User: The target is a bacterial dinitrogenase iron-molybdenum cofactor biosynthesis protein: MRIAVTSTGETLESQIDPRFGRCAYYMIVETDTMDFEVIPNQFAMAAQGAGIQAAQFIISKGVRKIVSGDFGPNSAGILASAGIEMIRVPPGTTVKDAVEMAKSGTQPSSEQPRRIEPMGNPPVPPMYEIHSLKDELDNLKKEIEEIKDLLREIKENR

The starting design is a 69-residue minibinder: SDEVEEAVDYIIKRYPSPYFLRDFKEFAQEIKDNPDLSLEEKLKKSREFFDDYFPNVDKILEMMKKIFQ

Predicted structure:
């Protein structure tokens, strides 16, 4: 069976990217062999409609199921109309574990999955280096400031 | 810039995901790169973007309108 998985990286040990439309990678996995293809998400940088375009892309790949963390309402509507089953997994789930969940624990093809596991504690990062955590926080602050700067430029150019 | 600070802080507080931040930056960049968009077009694009992440976007769109107008 062919399934799609949204991934932060290029391996089965990567974590699920929680964003369906703007994930870093789509991984197309053949569950019988565990062979996989890694496709960088060309919509990750789209200014609009990433979820819609990603849903159309996933339909074109002929997958039975798509595994991610979050599905927006527009994406969910398109995927459901195509008969693709959407499986939501908790934060910190690896691609490998997500594939195993999709193989044995099929969720209904609906926008909102049935409650299977409540949200537990947030996943703990695999590396606890104080310097590494500090770098991650600095990157997040930088991203927030870049967003603010872009919006300030838009406001000033109106 | 206080309108920008208010909007971004409100939005991020509600979905503090690094993946959302990446998408939000891309959205802002697209609006910046298309200065010929009308206010109505910018707001339509904003609704389409935020609808993927939030169940009710009306307050977010009010904040974005203050930035775009």
């Amino acid at each position: 069976m062919r399934i799609a998985v949204t991934s932060t990286g290029e391996t089965l040990e990567s974590q699920i990217d929680p964003r369906f439309g703007r994930c870093a990678y789509y991984m197309i996995v053949e569950t019988d062999t565990m062979d996989f293809e890694v496709i960088p998400n060309q919509f990750a940088m789209a200014a609009q409609g990433a979820g819609i375009q990603a849903a159309q892309f996933i339909i074109s790949k002929g997958v039975r199921k798509i595994v991610s963390g979050d599905f927006g309402p527009n994406s969910a509507g398109i995927l459901a109309s195509a008969g693709i089953e959407m499986i939501r997994v908790p934060p910190g789930t690896t691609v490998k574990d997500a594939v195993e969940m999709a193989k044995s624990g099929t969720q209904p093809s609906s926008e909102q999955p049935r409650r299977i596991e409540p949200m537990g504690n947030p996943p703990v990062p695999p590396m606890y280096e104080i310097h590494s955590l500090k770098d991650e926080l600095d990157n997040l602050k930088k991203e927030i400031e870049e967003i603010k700067d872009l919006l300030r430029e838009i406001k000033e150019n109106r | 810039s206080d309108e920008v600070e208010e909007a971004v802080d409100y939005i991020i507080k509600r979905y503090p995901s690094p993946y959302f931040l990446r998408d939000f930056k891309e959205f802002a960049q697209e609006i910046k790169d298309n200065p010929d968009l009308s206010l109505e077009e910018k707001l339509k694009k904003s609704r389409e973007f935020f609808d993927d992440y939030f169940p009710n976007v009306d307050k977010i769109l009010e904040m974005m309108k203050k930035i775009f107008q």

Where does it sit?

Model: Mainly along the target's C-terminal helix. Binder helices 1, 2 and 4 cover a hydrophobic stripe running from target Leu140 to Ile154, with salt bridges along its edges. The binder also reaches target loop residues Pro18 and Asp70. All structures and binding outcomes here are computed predictions, with no assay behind them.

User: Binder Gln29, in helix 2, rests on target Leu150. Is binding lost with Gln29Ile?

Model: No, it's predicted to be preserved. Ile29 also meets that leucine, while binder Lys25 loses its packing on target Glu146 and binder Lys32 its salt bridge to target Glu153. Extra hydrophobicity seems to buy nothing here, and the starting design remains the running best.

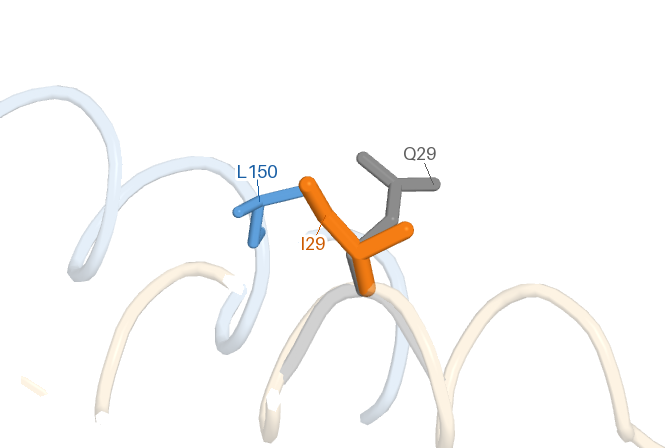
Gln29Ile beside target Leu150, with the old side chain gray, the new one orange and target residues blue. Throughout, dashed lines are the polar contacts of just the one model drawn; the text counts only contacts that most of the models share.

User: In binder helix 2, Lys25 lies against target Ile147 and pairs with target Glu143 and Glu146, while Phe27 has no steady contact. Up, down, or flat: binding after Lys25His + Phe27Leu?

Model: Flat, by prediction, so neither is kept. His25 hydrogen-bonds to target Glu143 and packs more widely, reaching target Leu150. Leu27 stays clear, and binder Asp52 gains a salt bridge to target Arg22. These contacts may offset the lost lysine bridges.

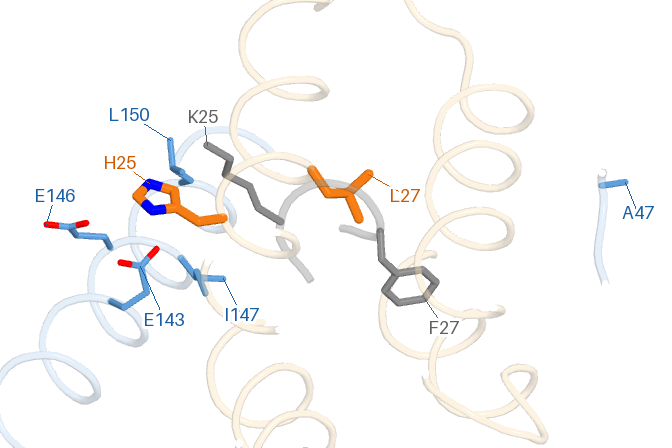
Lys25His + Phe27Leu, with target Glu143, Glu146, Ile147 and Leu150.

User: Binder loop residue Tyr15 hydrogen-bonds to target Asp70, and binder Ile67, in helix 4, sits against target Leu151. Does Tyr15Phe + Ile67Tyr weaken binding?

Model: Yes, predicted binding falls sharply, and the pair is dropped. The binder can't be placed reliably, so there are no new contacts to read. A bulky tyrosine might fit poorly against that leucine, but the replacements' effects can't be separated.

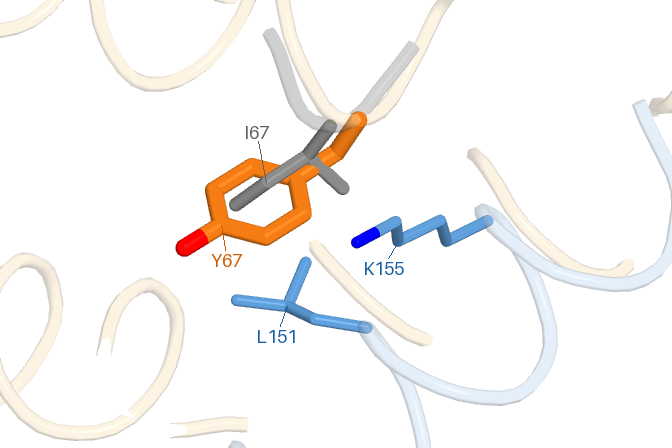
Ile67Tyr overlaid on the earlier pose, near target Leu151 and Lys155.

User: Back to binder Lys25 and its bridges to target Glu143 and Glu146. Does Lys25Arg compromise binding relative to the running best?

Model: No, it's predicted to match it. Arg25 keeps both bridges and still lies on target Ile147. Either long, positive side chain seems to suit this acidic edge, and lysine stays.

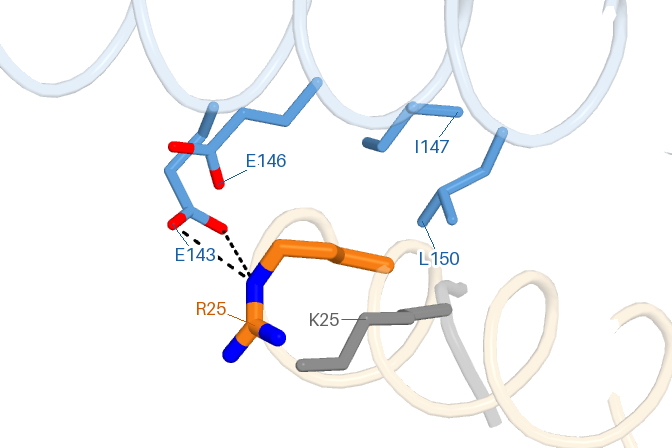
Lys25Arg among target Glu143, Glu146, Ile147 and Leu150.

User: Binder Glu5, in helix 1, bridges to target Lys148 and Arg152 but lies near the like-charged target Glu145. Binder Asp23, in helix 2, grazes target Arg19. Is the Glu5Asp + Asp23Tyr variant a weaker or stronger partner?

Model: Apparently neither, in the prediction. Asp5 keeps both bridges and avoids the nearby negative charge, but stops packing on target Lys148. Tyr23 settles against target Pro18, Gly69 and Pro91 and hydrogen-bonds to the backbone of target Val89. The contacts don't explain the lack of gain, and neither replacement is kept.

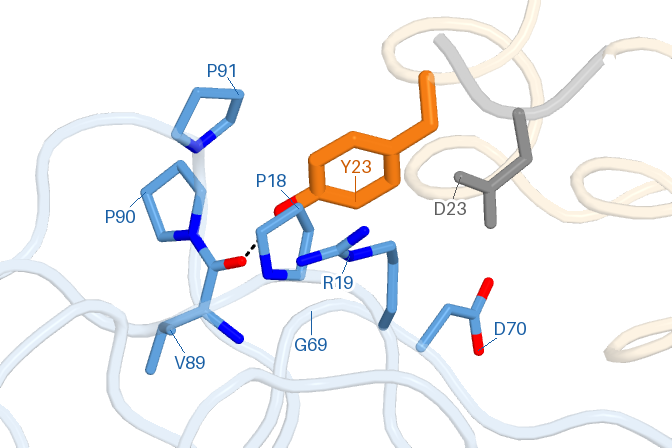
Asp23Tyr with target Pro18, Gly69, Val89 and Pro91.

User: Binder Phe24, in helix 2, presses on target Ile147, and binder Tyr53, in helix 3, brushes target Arg19. Would you expect Phe24Tyr + Tyr53Gln to destabilise the complex?

Model: Yes, the modelled complex is likely destabilised, so both are dropped. The binder shifts, with Tyr24 still on the isoleucine and Gln53 making no lasting contact. A hydroxyl may be unwelcome on the hydrophobic stripe, though losing the ring at 53 could also matter.

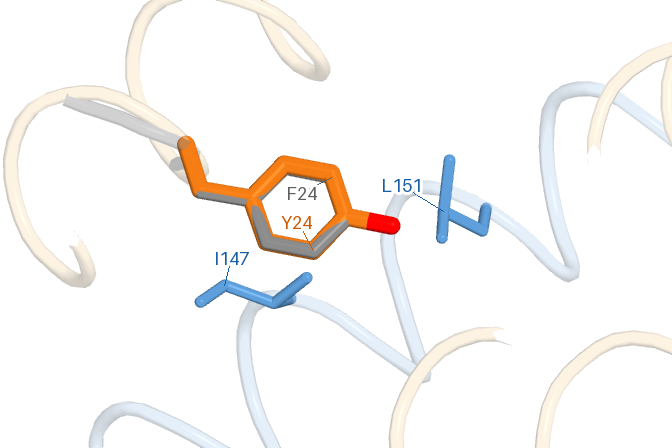
Phe24Tyr near target Ile147 and Leu151.

User: Binder Phe20, in helix 2, has no steady contact, and binder Asp52, in helix 3, skims target Gly51 and the stretch from Gly72 to Ser75. Is binding lost with Phe20Tyr + Asp52Glu?

Model: Yes, predicted binding declines, and the pair is set aside. Tyr20 only grazes target Asp70, while Glu52 lightly touches target Arg22, Gly51, Gly72 and Pro73. Such faint contacts don't explain the decline.

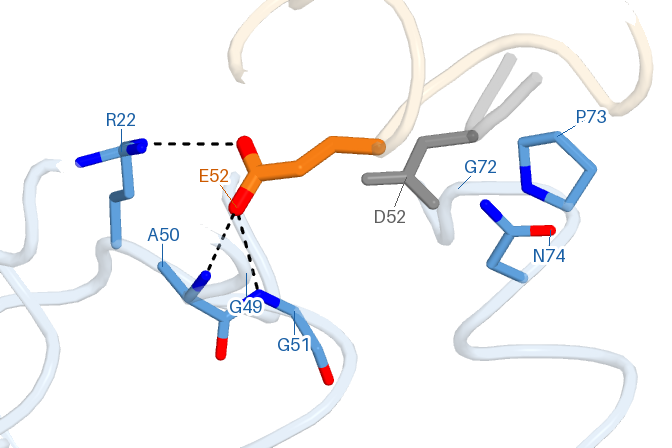
Asp52Glu near target Arg22, Gly51, Gly72 and Pro73.

User: Binder Ser17, in the loop before helix 2, makes no regular contact. Up, down, or flat after Ser17Asn?

Model: Predicted binding is flat, and serine stays. Asn17 just reaches target Asp70 and Arg88, probably too lightly to matter.

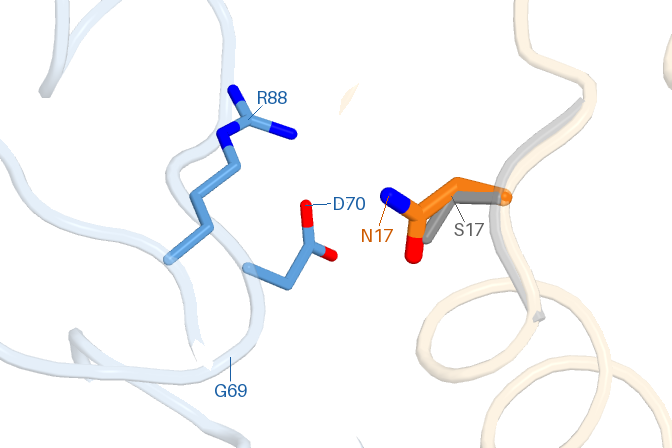
Ser17Asn near target Gly69, Asp70 and Arg88.

User: Binder Asp23 only grazes target Arg19. Does Asp23Ile weaken binding?

Model: No, computed binding looks unaffected. Ile23 finds no steady partner, suggesting that neither removing the charge nor adding a compact hydrophobic group is enough to help. It isn't kept.

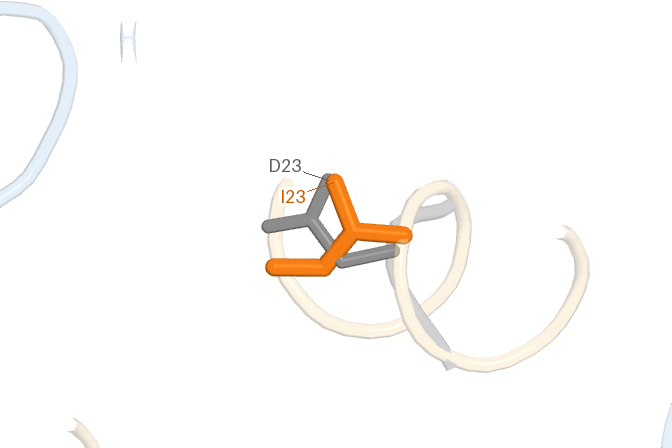
Asp23Ile, with no target residue close enough to draw.

User: Binder Lys45, in helix 3, doesn't hold on to the target. Does Lys45Arg compromise binding relative to the running best?

Model: No, the prediction matches it, so lysine stays. Arg45 is also out of steady contact, which probably explains the tie. Binder Asp52 again picks up a bridge to target Arg22, without evident benefit.

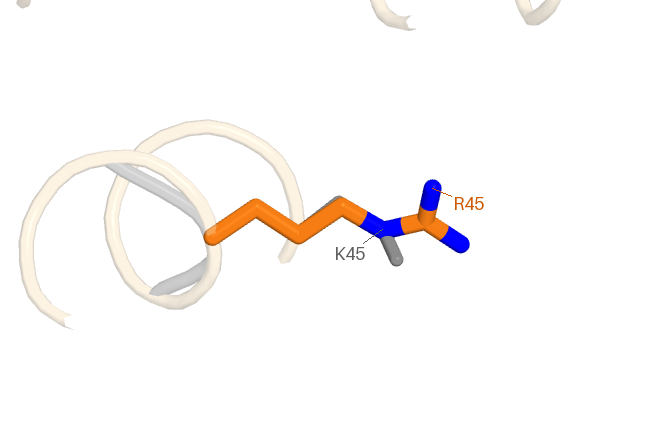
Lys45Arg, with no target residue within drawing range.

User: Binder Glu30, in helix 2, also lacks a steady contact. Is the Glu30Asp variant a weaker or stronger partner?

Model: Neither, as modelled. Asp30 keeps the charge and stays off the interface, so the target presumably sees little difference. The running best is unchanged.

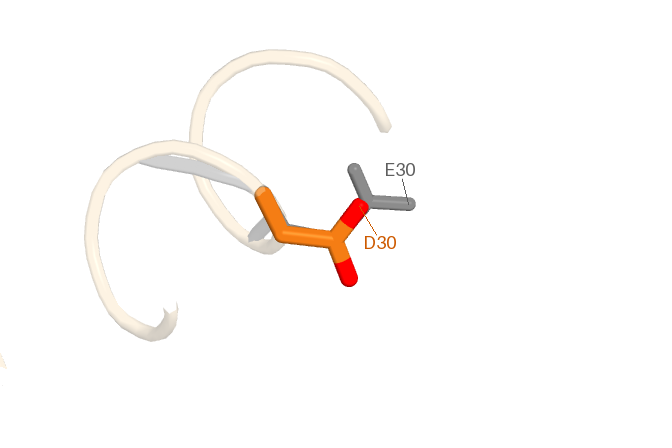
Glu30Asp, with no target residue nearby to show.

User: Neither binder Phe20 nor Glu48, in helix 3, touches the target consistently. Would you expect Phe20Gly + Glu48Tyr to destabilise the complex?

Model: Yes, it's predicted to be less stable, and both are discarded. Gly20 has no steady contact, and Tyr48 merely brushes target Gln48 and Gly49. Glycine may loosen helix 2 or remove internal packing, but neither replacement is isolated.

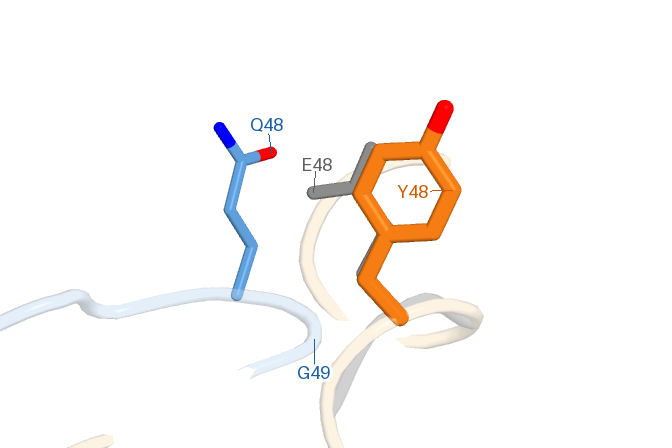
Glu48Tyr beside target Gln48 and Gly49.

User: Binder Phe24 packs against target Ile147. Is binding lost with Phe24Val?

Model: Yes, modelled binding declines, so phenylalanine stays. Val24 still touches the isoleucine, but it is smaller and less suited to a helix, and probably fills the space less well. This single replacement shows that the position matters in its own right.

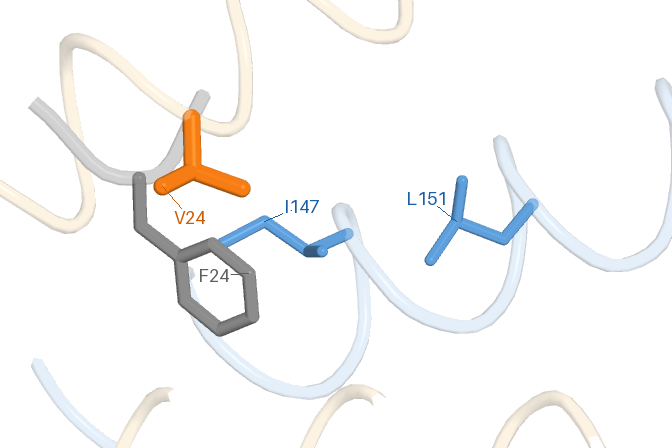
Phe24Val facing target Ile147 and Leu151.

User: Binder Glu48 has no steady partner, while binder Lys66, in helix 4, makes a backbone hydrogen bond with target Arg158. Up, down, or flat after Glu48His + Lys66Ser?

Model: Flat, the prediction says, and neither is carried forward. His48 stays clear, and Ser66 only skims that arginine. The bond to the target's last residue seems dispensable, perhaps because chain ends are mobile.

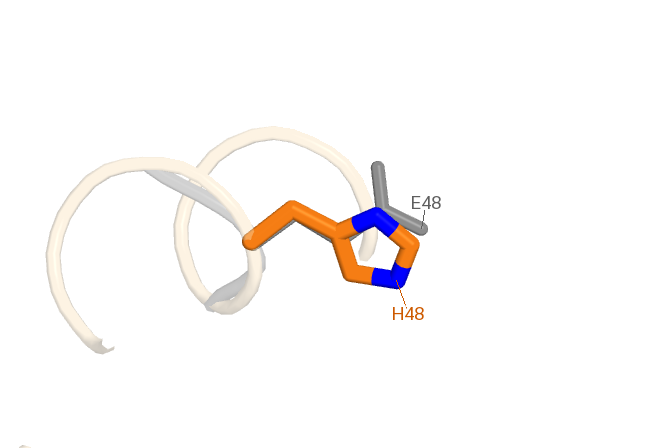
Glu48His, with no target residue close enough to appear.

User: In binder helix 2, Tyr19 rests on target Pro18, and Asp23 grazes target Arg19. Does Tyr19Met + Asp23Trp weaken binding?

Model: No, it's predicted to strengthen it, and this becomes the running best. The binder shifts, laying Met19 across target Arg88, Val89 and Pro90. Trp23 packs against target Pro18, Gly69, Pro90 and Pro91 and hydrogen-bonds to the backbone of target Val89. Binder Arg22 and Glu26 now reach target Pro91, and binder Phe20 gains a backbone hydrogen bond with target Asp70.

Aromatic rings pack well on prolines, so this plausibly forms a second anchor. But tyrosine at 23 makes similar contacts in a variant with no gain, so the credit goes to the pair.

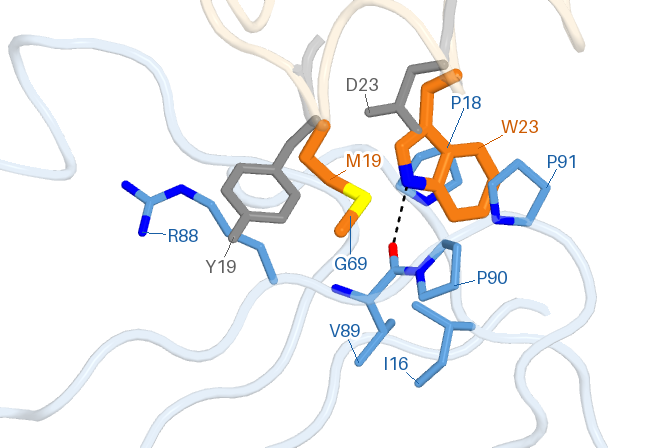
Tyr19Met + Asp23Trp with target Pro18, Gly69, Arg88, Val89, Pro90 and Pro91.

User: In that design, binder Asp51, in helix 3, forms a salt bridge with target Arg22. Does Asp51Thr compromise binding relative to the running best?

Model: No, it's a predicted improvement, and it joins the running best. Thr51 packs against the arginine instead. An exposed salt bridge can be worth little once the cost of shedding water is paid, though the contacts alone don't explain the gain.

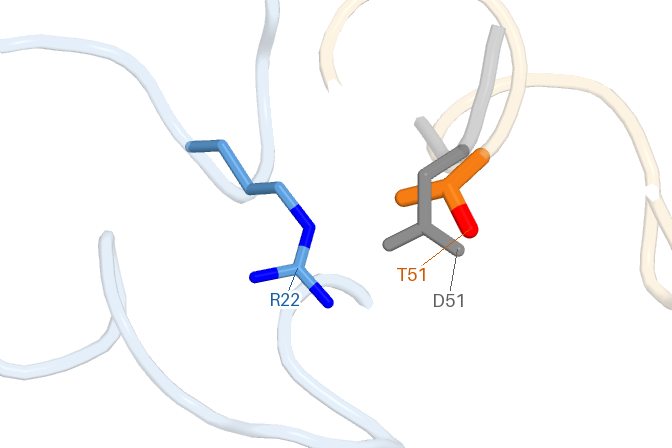
Asp51Thr beside target Arg22.

User: In binder helix 2, Gln29 lies on target Leu150 and Ile31 on target Ile154. Is the Gln29Asp + Ile31Ala variant a weaker or stronger partner?

Model: Much weaker, the prediction indicates, so both are dropped. Asp29 still meets the leucine, but Ala31 scarcely reaches the isoleucine. The binder shifts, and its Met19 leaves target Arg88 and Val89. Both a charge beside the stripe and lost hydrophobic bulk could contribute.

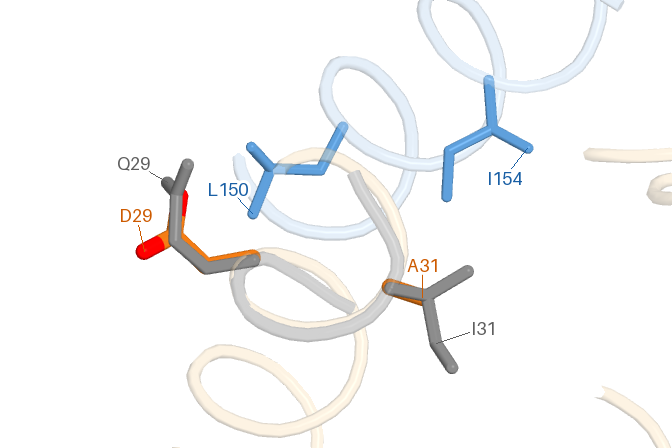
Gln29Asp + Ile31Ala near target Leu150 and Ile154.

User: Binder Phe24 sits on target Ile147, and binder Glu26, also in helix 2, on target Pro91. Would you expect Phe24Thr + Glu26Tyr to destabilise the complex?

Model: Yes, lower stability is predicted, and the running best stands. Both new residues keep those partners, and binder Tyr53 gains contacts with target Asp70 and Phe71. However, binder Asp9 loses its bridge to target Lys148, and binder Arg22 leaves target Pro91. Given the valine result, shrinking position 24 is a plausible cause, though Tyr26 may contribute.

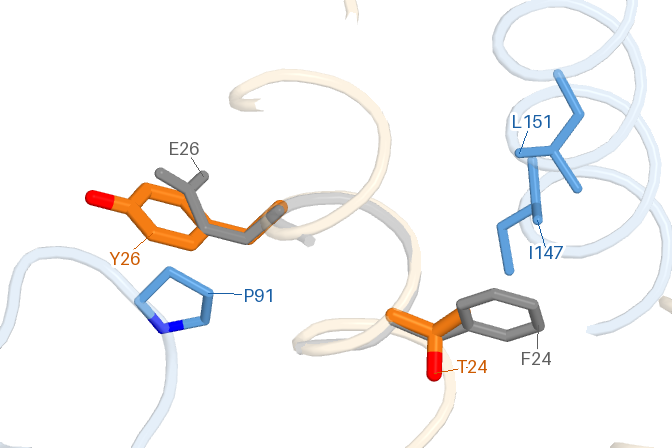
Phe24Thr + Glu26Tyr with target Pro91, Ile147 and Leu151.

User: Ser1, at the binder's tip, now skims target Arg152 and Lys155. Binder Tyr15 packs on target Asp70 and hydrogen-bonds to it and to the backbone of target Phe71. Is binding lost with Ser1Gly + Tyr15Ile?

Model: No, the prediction shows a gain, and both are carried forward. Gly1 just brushes target Lys155, and Ile15 has no steady contact. Binder Pro16, Arg22 and Tyr53 gain packing on target Asp70, Pro90 and Phe71 respectively, while binder Asp9 and Lys25 lose bridges to target Lys148 and Glu143. Removing the tyrosine may let neighbouring residues settle closer, though neither replacement is tested alone.

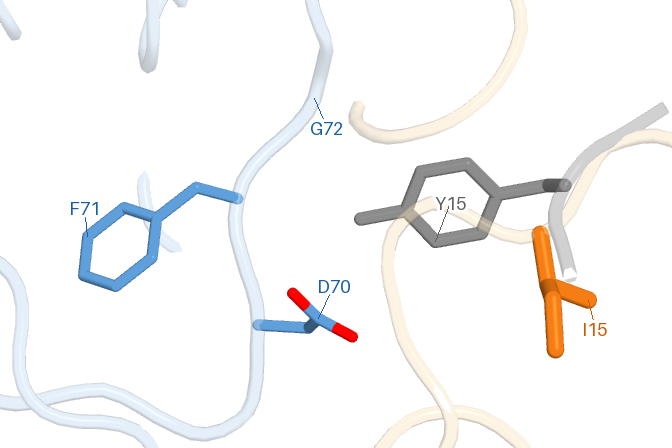
Tyr15Ile near target Asp70, Phe71 and Gly72.

User: Which design is best overall?

Model: The one carrying Ser1Gly + Tyr15Ile + Tyr19Met + Asp23Trp + Asp51Thr, which has a confidently modelled interface and is predicted to bind far better than the starting design: GDEVEEAVDYIIKRIPSPMFLRWFKEFAQEIKDNPDLSLEEKLKKSREFFTDYFPNVDKILEMMKKIFQ

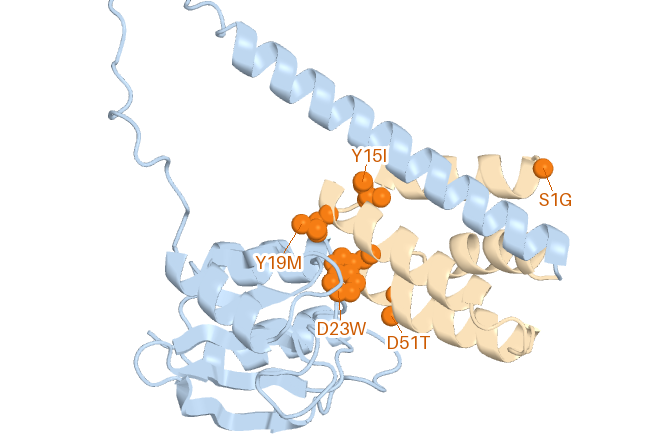
The final complex, with the target pale blue, the binder pale orange and side chains differing from the start as orange spheres.

User: What does this target want from a binder?

Model: The predictions favor hydrophobic cover along its C-terminal helix: binder Val4, Ile12, Leu21, Phe24, Ala28, Ile31, Ile67 and Phe68 against target Leu140, Ile144, Ile147, Leu150, Leu151 and Ile154. The evidence is clearest for a large, nonpolar ring at 24. Complementary charges line the edges, with binder Glu3 and Glu5 facing target Lys155, Lys148 and Arg152, and binder Lys25 and Lys32 facing target Glu146 and Glu153. Positions 5 and 25 tolerate some variation.

They also favor a second patch, with flexible Met19 and aromatic Trp23 together on the target's Arg88 to Pro91 segment. Nearby, neutral binder Thr51 suits target Arg22, while binder Asp52 supplies the salt bridge and binder Tyr53 covers target Asp70 and Phe71. Position 15 needn't hydrogen-bond to the target.

Avoid shrinking binder Phe24. On the weaker evidence of paired replacements, be wary of changing Phe20, Asp52 or Tyr53, or of introducing Asp29, Ala31 or Tyr67. Conservative changes away from the interface bring no predicted gain.